# Designing a minibinder against the sulfur carrier protein ThiS

ThiS is a small protein that carries sulfur in bacterial thiamine biosynthesis, and the target here came from Myxococcota. The binding site lay across several of its strands, their neighboring loops and the edge of a helix, mixing hydrophobic and charged side chains. The binder was an 88-residue helical miniprotein.

Target sequence: MRATVCRALRVALGSHPACAASGSAFEYVPPVPTIVLNGEPQTIADGQTVAALLQQLGLDSRQVAVERNRDIVPRAEHGRTVLAEGDQLEVVTFVGGG

Starting binder sequence: MSEESKRLLAFIKGGISRLASLYKEALERGDEEEAFRIAKDLMALIRMASESGDKRLVREVAEELERKLRENGVSMEEFIDFLHYMAQ

Predicted structure:
Amino acid sequence: MRATVCRALRVALGSHPACAASGSAFEYVPPVPTIVLNGEPQTIADGQTVAALLQQLGLDSRQVAVERNRDIVPRAEHGRTVLAEGDQLEVVTFVGGG
Amino acid sequence: MSEESKRLLAFIKGGISRLASLYKEALERGDEEEAFRIAKDLMALIRMASESGDKRLVREVAEELERKLRENGVSMEEFIDFLHYMAQ
């Protein structure tokens, strides 16, 4: 049963001798969580919160509005809103006089 | 920028100009629920730019939003604070 994924990969990539020669059980590697941030794919840590993402970006929660999946995330919820695979985020920040 | 992006930018700029004026008017008459609906419509215009996949378009739309809010006497900080106040 686990060999089914290896067969599918062989069909997609062509009959690759290295894949066919592997007699071991296939390894499933879960996809790394990815969100769309301001229209761009962004890899995130498993369990990463909105607050942690903002800190990683150097952004202050007091100076941003975050829309997650078309809903505004209240500032008080940034620290407990966990991002999930496929989340659509719009982050709008105060850009002090350019 | 592609011709399609230029047309989208023009559409979004027109929307921002109108909505920023209506937003200020709603605030002036104390209609916070109307102002919140308009603020969410402004956020939706930014989302439309993001969905295009054109980074220059996103930047230009964000700058236009700030500019039009400022022309109507609303700082970006005030706008962001209002969104949070209403979303609670």
């Amino acid at each position: 049963m686990r060999a089914t994924v290896c067969r599918a990969l062989r069909v997609a990539l062509g009959s690759h001798p290295a894949c066919a020669a592997s007699g071991s059980a296939f390894e499933y590697v879960p996809p790394v969580p990815t969100i769309v941030l301001n229209g761009e794919p962004q890899t995130i840590a498993d369990g990463q919160t909105v607050a942690a993402l903002l800190q990683q970006l150097g952004l202050d929660s007091r100076q941003v509005a975050v829309e997650r999946n078309r809903d505004i995330v209240p500032r008080a919820e940034h620290g407990r809103t966990v991002l999930a695979e496929g989340d659509q985020l719009e982050v709008v920040t105060f850009v002090g006089g350019g | 920028m592609s011709e399609e992006s230029k047309r989208l930018l023009a559409f979004i700029k027109g929307g921002i100009s109108r909505l920023a004026s209506l937003y200020k008017e709603a605030l002036e008459r104390g209609d916070e629920e109307e102002a919140f609906r308009i603020a969410k419509d402004l956020m939706a215009l930014i989302r439309m730019a993001s969905e295009s996949g054109d980074k220059r378009l996103v930047r230009e739309v964000a700058e236009e939003l700030e500019r039009k809010l400022r022309e109507n006497g609303v700082s970006m900080e005030e706008f962001i604070d209002f969104l949070h106040y209403m979303a609670q």

All structures and binding changes were computed from modelled interfaces, not measured. Each mutant was made from, and compared with, the best design so far, called the working design. Mutations always refer to the binder.

## 1. M43W, R47E and E77P

In the binder's second helix, M43 lay against target E67, I72 and V92, while R47 formed a salt bridge with target E67. In the fourth helix, E77 rested on target F94.

The predicted effect of these mutations was much weaker binding, and no reliable complex emerged. Added bulk, a reversed charge and a helix-breaking proline were all plausible causes, but could not be separated.

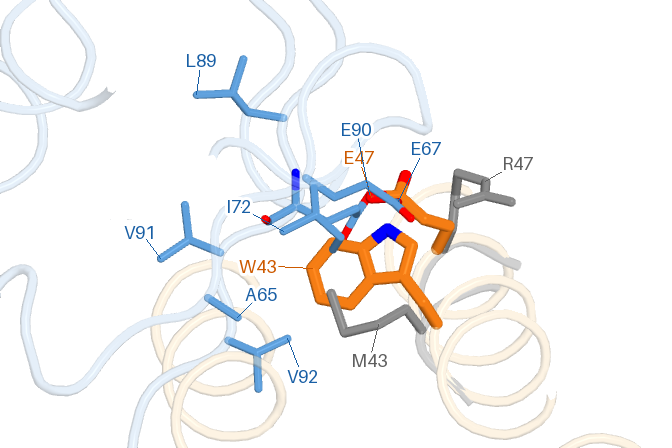
R47E and M43W overlaid on the earlier pose near target E67, I72 and V92, with old side chains gray, new ones orange and target residues blue. Here and below, any dashes link polar atoms that lie close in one sampled model; a bond that most other predictions lack is treated as absent in the text.

## 2. I80M

Binder I80, in the fourth helix, nestled among target V64, A65, T93 and F94.

In the presence of I80M, predicted binding was greatly diminished, with no dependable docking arrangement. Methionine is also hydrophobic, so the patch probably required isoleucine's compact, branched shape.

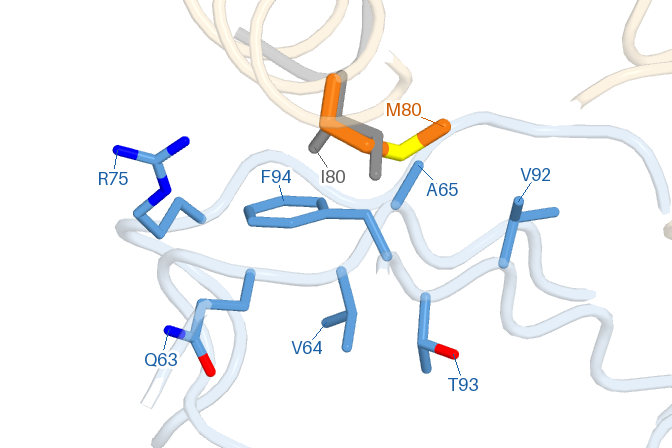
I80M beside target V64, A65, T93 and F94.

## 3. A87E

Near the end of the fourth helix, binder A87 touched target I72.

The computed affinity conferred by A87E trailed far behind that of the working design, and the binder's placement became uncertain. A larger, charged side chain was presumably hard to accommodate against a hydrophobic one.

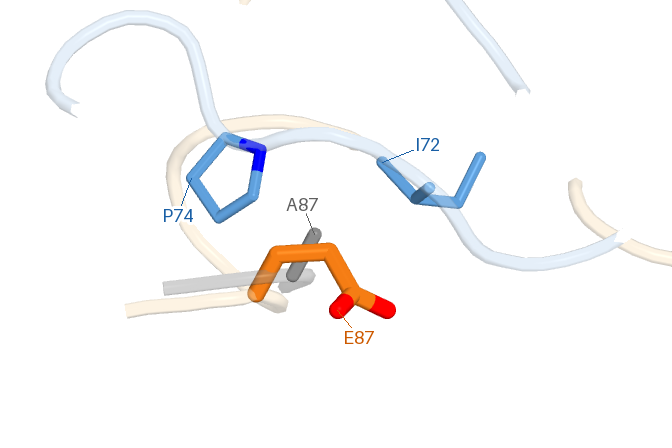
A87E near target I72 and P74.

## 4. R47Q, K55E and A87E

Binder R47 paired with target E67, and K55, in the third helix, with target E40. Binder A87 met target I72.

Together, the mutations were expected to weaken binding severely, and they yielded no credible complex. Both salt bridges would have been forfeited, but A87E had been highly damaging alone, leaving the cost of the others unknown.

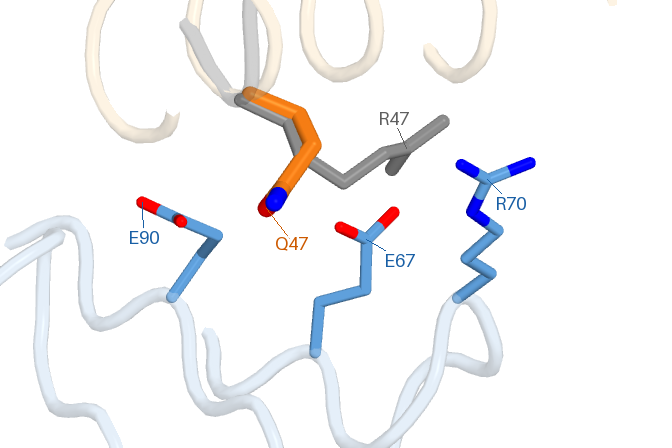
R47Q overlaid on the earlier pose near target E67, R70 and E90.

## 5. E63K

Binder E63, in the third helix, made no lasting contact with the target.

With E63K, modelled binding appeared unaffected. The lysine also stayed clear of the target, which probably explained the tolerance. The mutation was not kept.

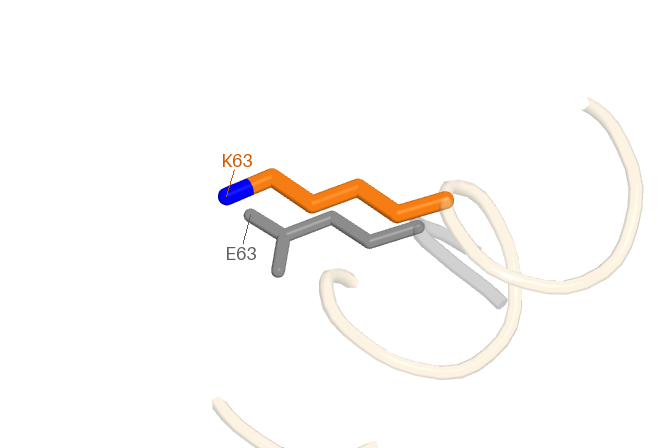
E63K, with no target residue close enough to show.

## 6. S50N, I80T and D81S

Binder S50, in the second helix, touched target N38 and hydrogen-bonded to target E90. Binder I80 occupied the patch around target V64 and F94, and D81 formed a salt bridge with target R75.

The predicted affinity of this mutant fell far below that of the working design, and no convincing pose was found. Reduced hydrophobic packing, a lost ion pair or crowding at position 50 could each have contributed.

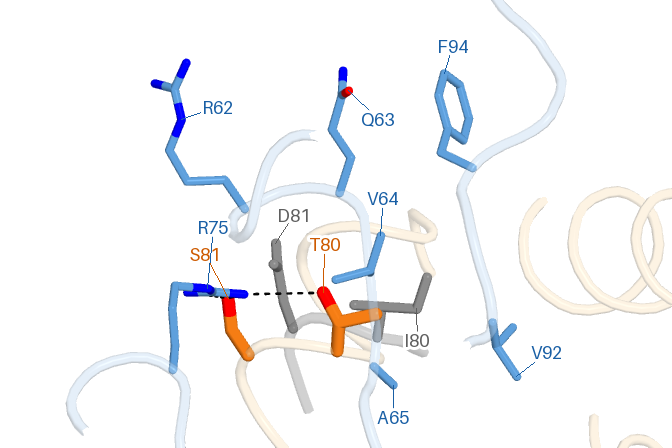
I80T and D81S near target V64, A65, R75 and F94.

## 7. K55R, L57V and R70Q

All three positions lay in the binder's third helix. K55 formed a salt bridge with target E40, whereas L57 and the binder's own R70 had no stable target contacts.

The predicted effect was stronger binding, and this mutant became the working design. Binder R55 retained the bridge, while V57 and Q70 remained out of contact. Arginine's broad charged group may have suited the glutamate, but no single mutation could be credited.

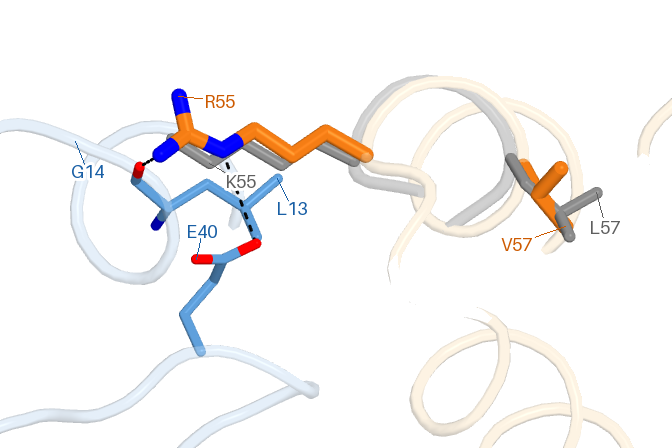
K55R and L57V near target L13, G14 and E40, with the old binder overlaid on the new pose.

## 8. E32D

Binder E32, in the second helix, lay away from the interface.

With E32D, computed binding was diminished. The aspartate was also out of contact, so the interface offered no explanation, although aspartate is generally less favorable in helices.

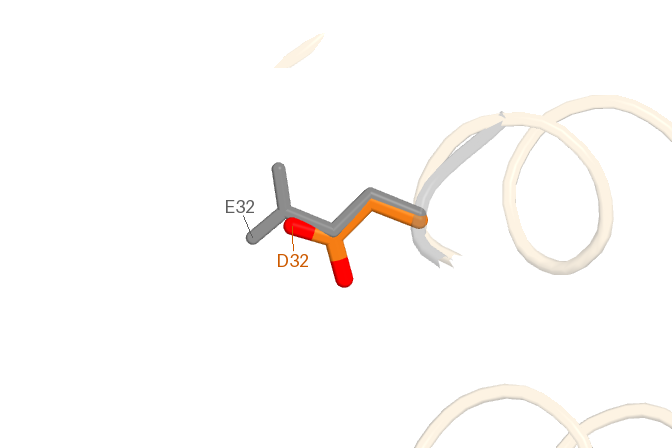
E32D, with the old binder overlaid on the new pose and no target residue nearby.

## 9. E25K

Binder E25, in the first helix, had no persistent partner on the target.

The predicted affinity conferred by E25K exceeded that of the working design, and the mutation was carried forward. The lysine made no steady target contact either. A change in the binder's charge balance was one possible, unproven cause.

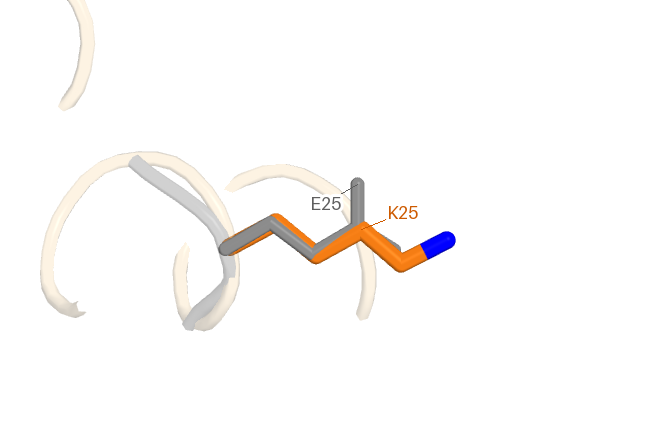
E25K, with no target residue close enough to show.

## 10. H84F

Binder H84, in the fourth helix, hydrogen-bonded to the backbone of target V64 and R75 and leaned against R75.

The expected effect of H84F was much weaker binding, with no trustworthy pose. Phenylalanine is larger and lacks histidine's ring nitrogens, so it probably left the target's backbone groups without partners.

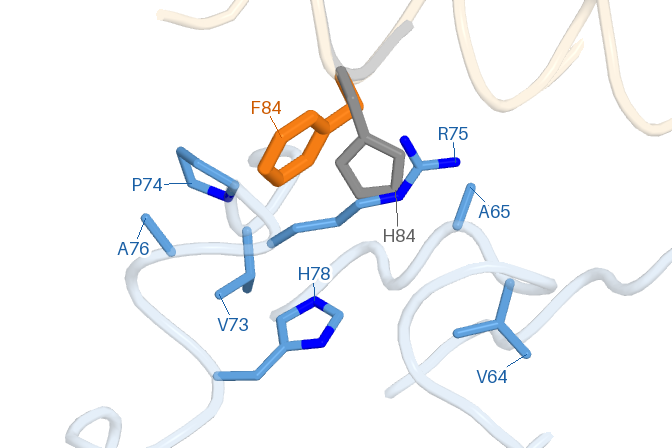
H84F overlaid on the earlier pose near target V64, P74 and R75.

## 11. R47E, S50P and L83A

Binder R47 paired with target E67, and S50 hydrogen-bonded to target E90. In the fourth helix, binder L83 covered target I72.

With these mutations, predicted binding dropped sharply and the complex was poorly defined. Glutamate would face acidic neighbors, proline could distort the helix, and alanine would cover less hydrophobic surface. Their individual shares were unresolved.

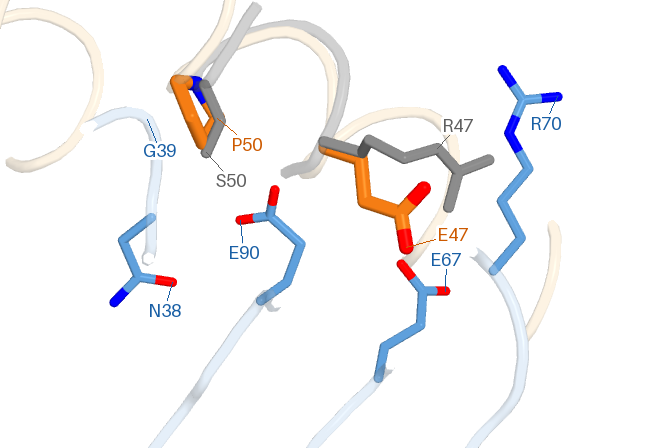
R47E and S50P overlaid on the earlier pose near target N38, E67 and E90.

## 12. E51K

Binder E51, in the second helix, only grazed target R70 and Q88.

The computed affinity conferred by E51K roughly equalled that of the working design, which was retained. The lysine approached the like charge of target R70, but could perhaps avoid serious repulsion at this edge of the interface.

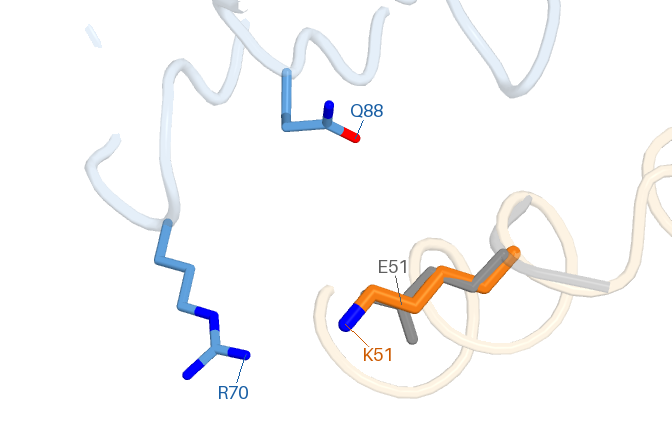
E51K near target R70 and Q88.

## 13. I80M

In the current working design, binder I80 touched target V92 as well as V64, A65, T93 and F94.

The predicted effect of I80M was again far weaker binding, without a reliable pose. The same result in a second background supported the inference that side-chain shape mattered here.

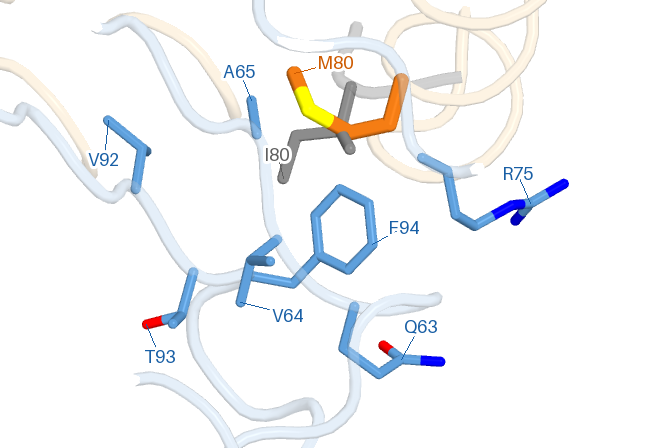
I80M among target V64, A65, V92, T93 and F94.

## 14. E77T

Binder E77 lay against the aromatic ring of target F94.

In the presence of E77T, modelled binding was greatly diminished. Threonine scarcely reached F94. Binder M43 and I46 gained contacts with target I72 and V92, respectively, but M76 lost target V92, and I80 lost both V92 and T93. The shorter, branched side chain may have unsettled the fourth helix.

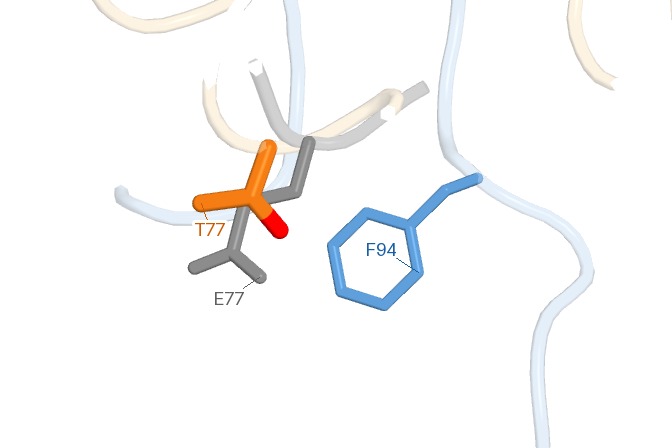
E77T beside target F94.

## 15. S50G

Binder S50 sat against target N38 and hydrogen-bonded to target E90.

The predicted affinity conferred by S50G lagged far behind that of the working design. Glycine merely brushed target N38 and G39, although binder I46 gained a contact with target V92. The missing hydroxyl and glycine's poor helix propensity probably both counted.

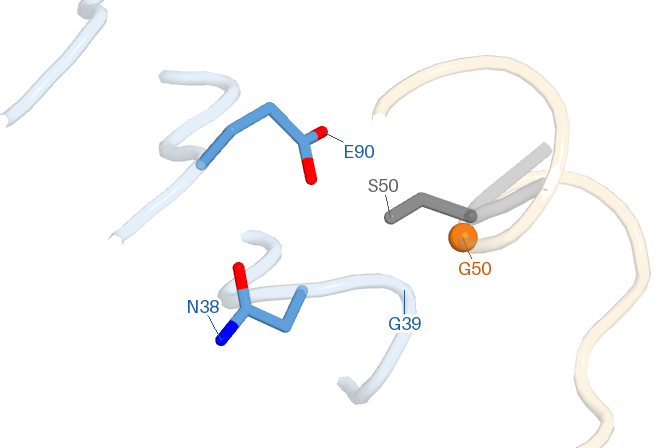
S50G near target N38, G39 and E90.

## 16. E77I

This mutation returned to binder E77, the neighbor of target F94.

The expected effect of E77I was weaker binding. Isoleucine kept the F94 contact and binder M43 gained target I72, but binder I80 lost target V92 and F94. Like threonine, isoleucine is uncharged and branches near the backbone, and either feature may have disturbed the surrounding packing.

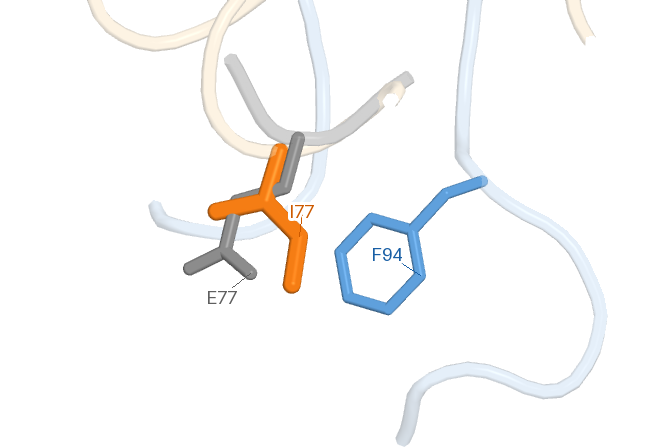
E77I beside target F94.

## 17. D81S

Binder D81, in the fourth helix, formed a salt bridge with target R75.

With D81S alone, predicted binding was diminished. The short, neutral serine made no steady target contact, suggesting that the ion pair had been useful.

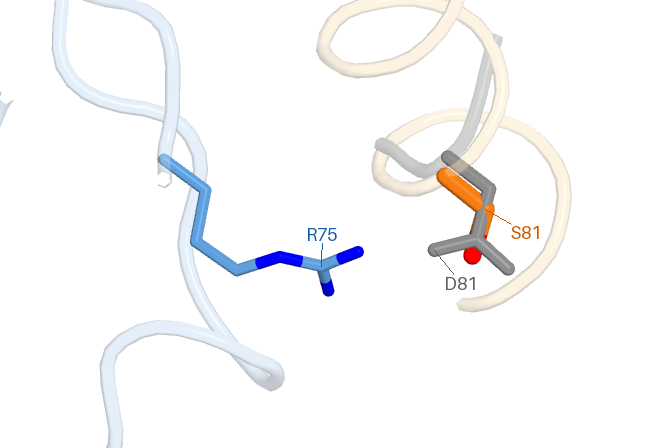
D81S near target R75.

## 18. V58Y

Binder V58, in the third helix, made only glancing contact with target N38.

The computed affinity conferred by V58Y trailed that of the working design. Tyrosine hydrogen-bonded to the backbone of target V91, and binder I46 reached target E90. However, binder R47 lost its packing against E90, and M76 and I80 both lost target V92. The bulky ring apparently bought its hydrogen bond at the expense of existing packing.

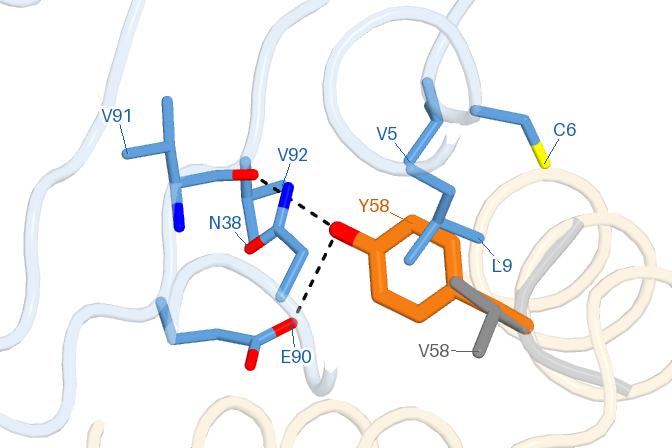
V58Y near target N38, E90, V91 and V92, with the old binder overlaid on the new pose.

## 19. H84N

Binder H84 supplied hydrogen bonds to the backbone of target V64 and R75.

The predicted effect of H84N was much stronger binding, and the mutation was kept. Asparagine preserved those bonds and the packing against R75, while binder L83 gained target A65 and binder A87 gained target P74. Unlike phenylalanine, the small amide could satisfy the backbone, and it probably let the helix settle closer.

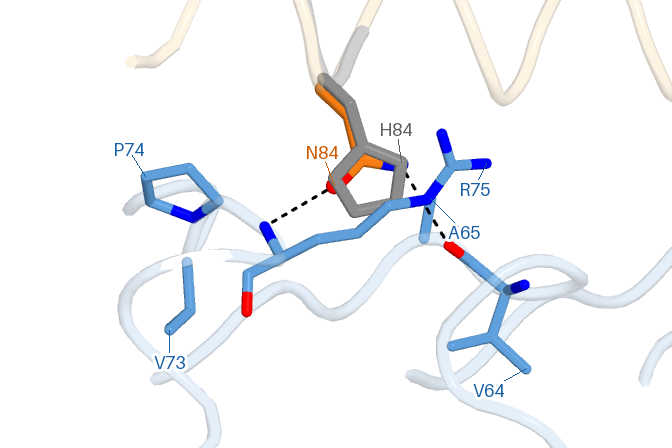
H84N near target V64, A65, P74 and R75, with the old binder overlaid on the new pose.

## The final design and what ThiS asks of a binder

The best design carried E25K, K55R, L57V, R70Q and H84N. It had a confidently modelled interface and was predicted to bind far better than the starting sequence.

Final binder sequence: MSEESKRLLAFIKGGISRLASLYKKALERGDEEEAFRIAKDLMALIRMASESGDRRVVREVAEELERKLQENGVSMEEFIDFLNYMAQ

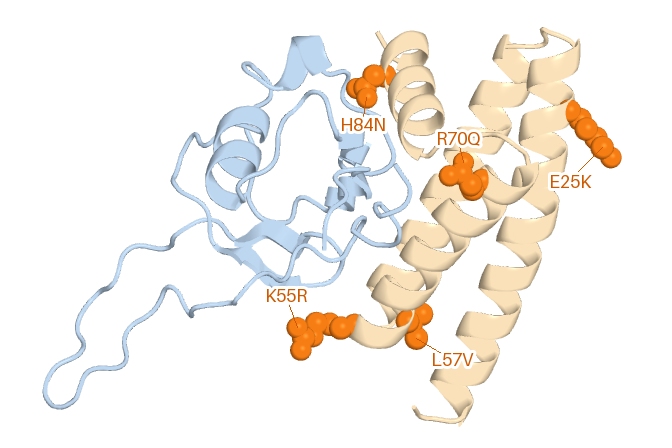
The final complex, with the target pale blue, the binder pale orange and side chains that differ from the start as orange spheres.

The predictions favored a closely fitted fourth helix. They preferred branched, hydrophobic I80 on the patch around target V64, A65, V92 and F94, small A87 against target I72 and P74, and a compact hydrogen-bonding residue, N84, facing the target backbone. Beside target F94, binder E77 outperformed both branched replacements. Binder M43, M76 and L83 added hydrophobic packing, though none was tested alone.

Around this core, the models favored binder S50 hydrogen-bonding to target E90 and acidic D81 pairing with target R75. Basic binder residues R47 and R55 met target E67 and E40, although their contributions were never isolated.

The changes to avoid, by prediction, were methionine at binder position 80, glutamate at 87, glycine at 50, and large aromatic rings at 58 or 84. Keeping a snug fit generally served better than adding bulk, and positions outside the interface could still shift predicted binding in either direction.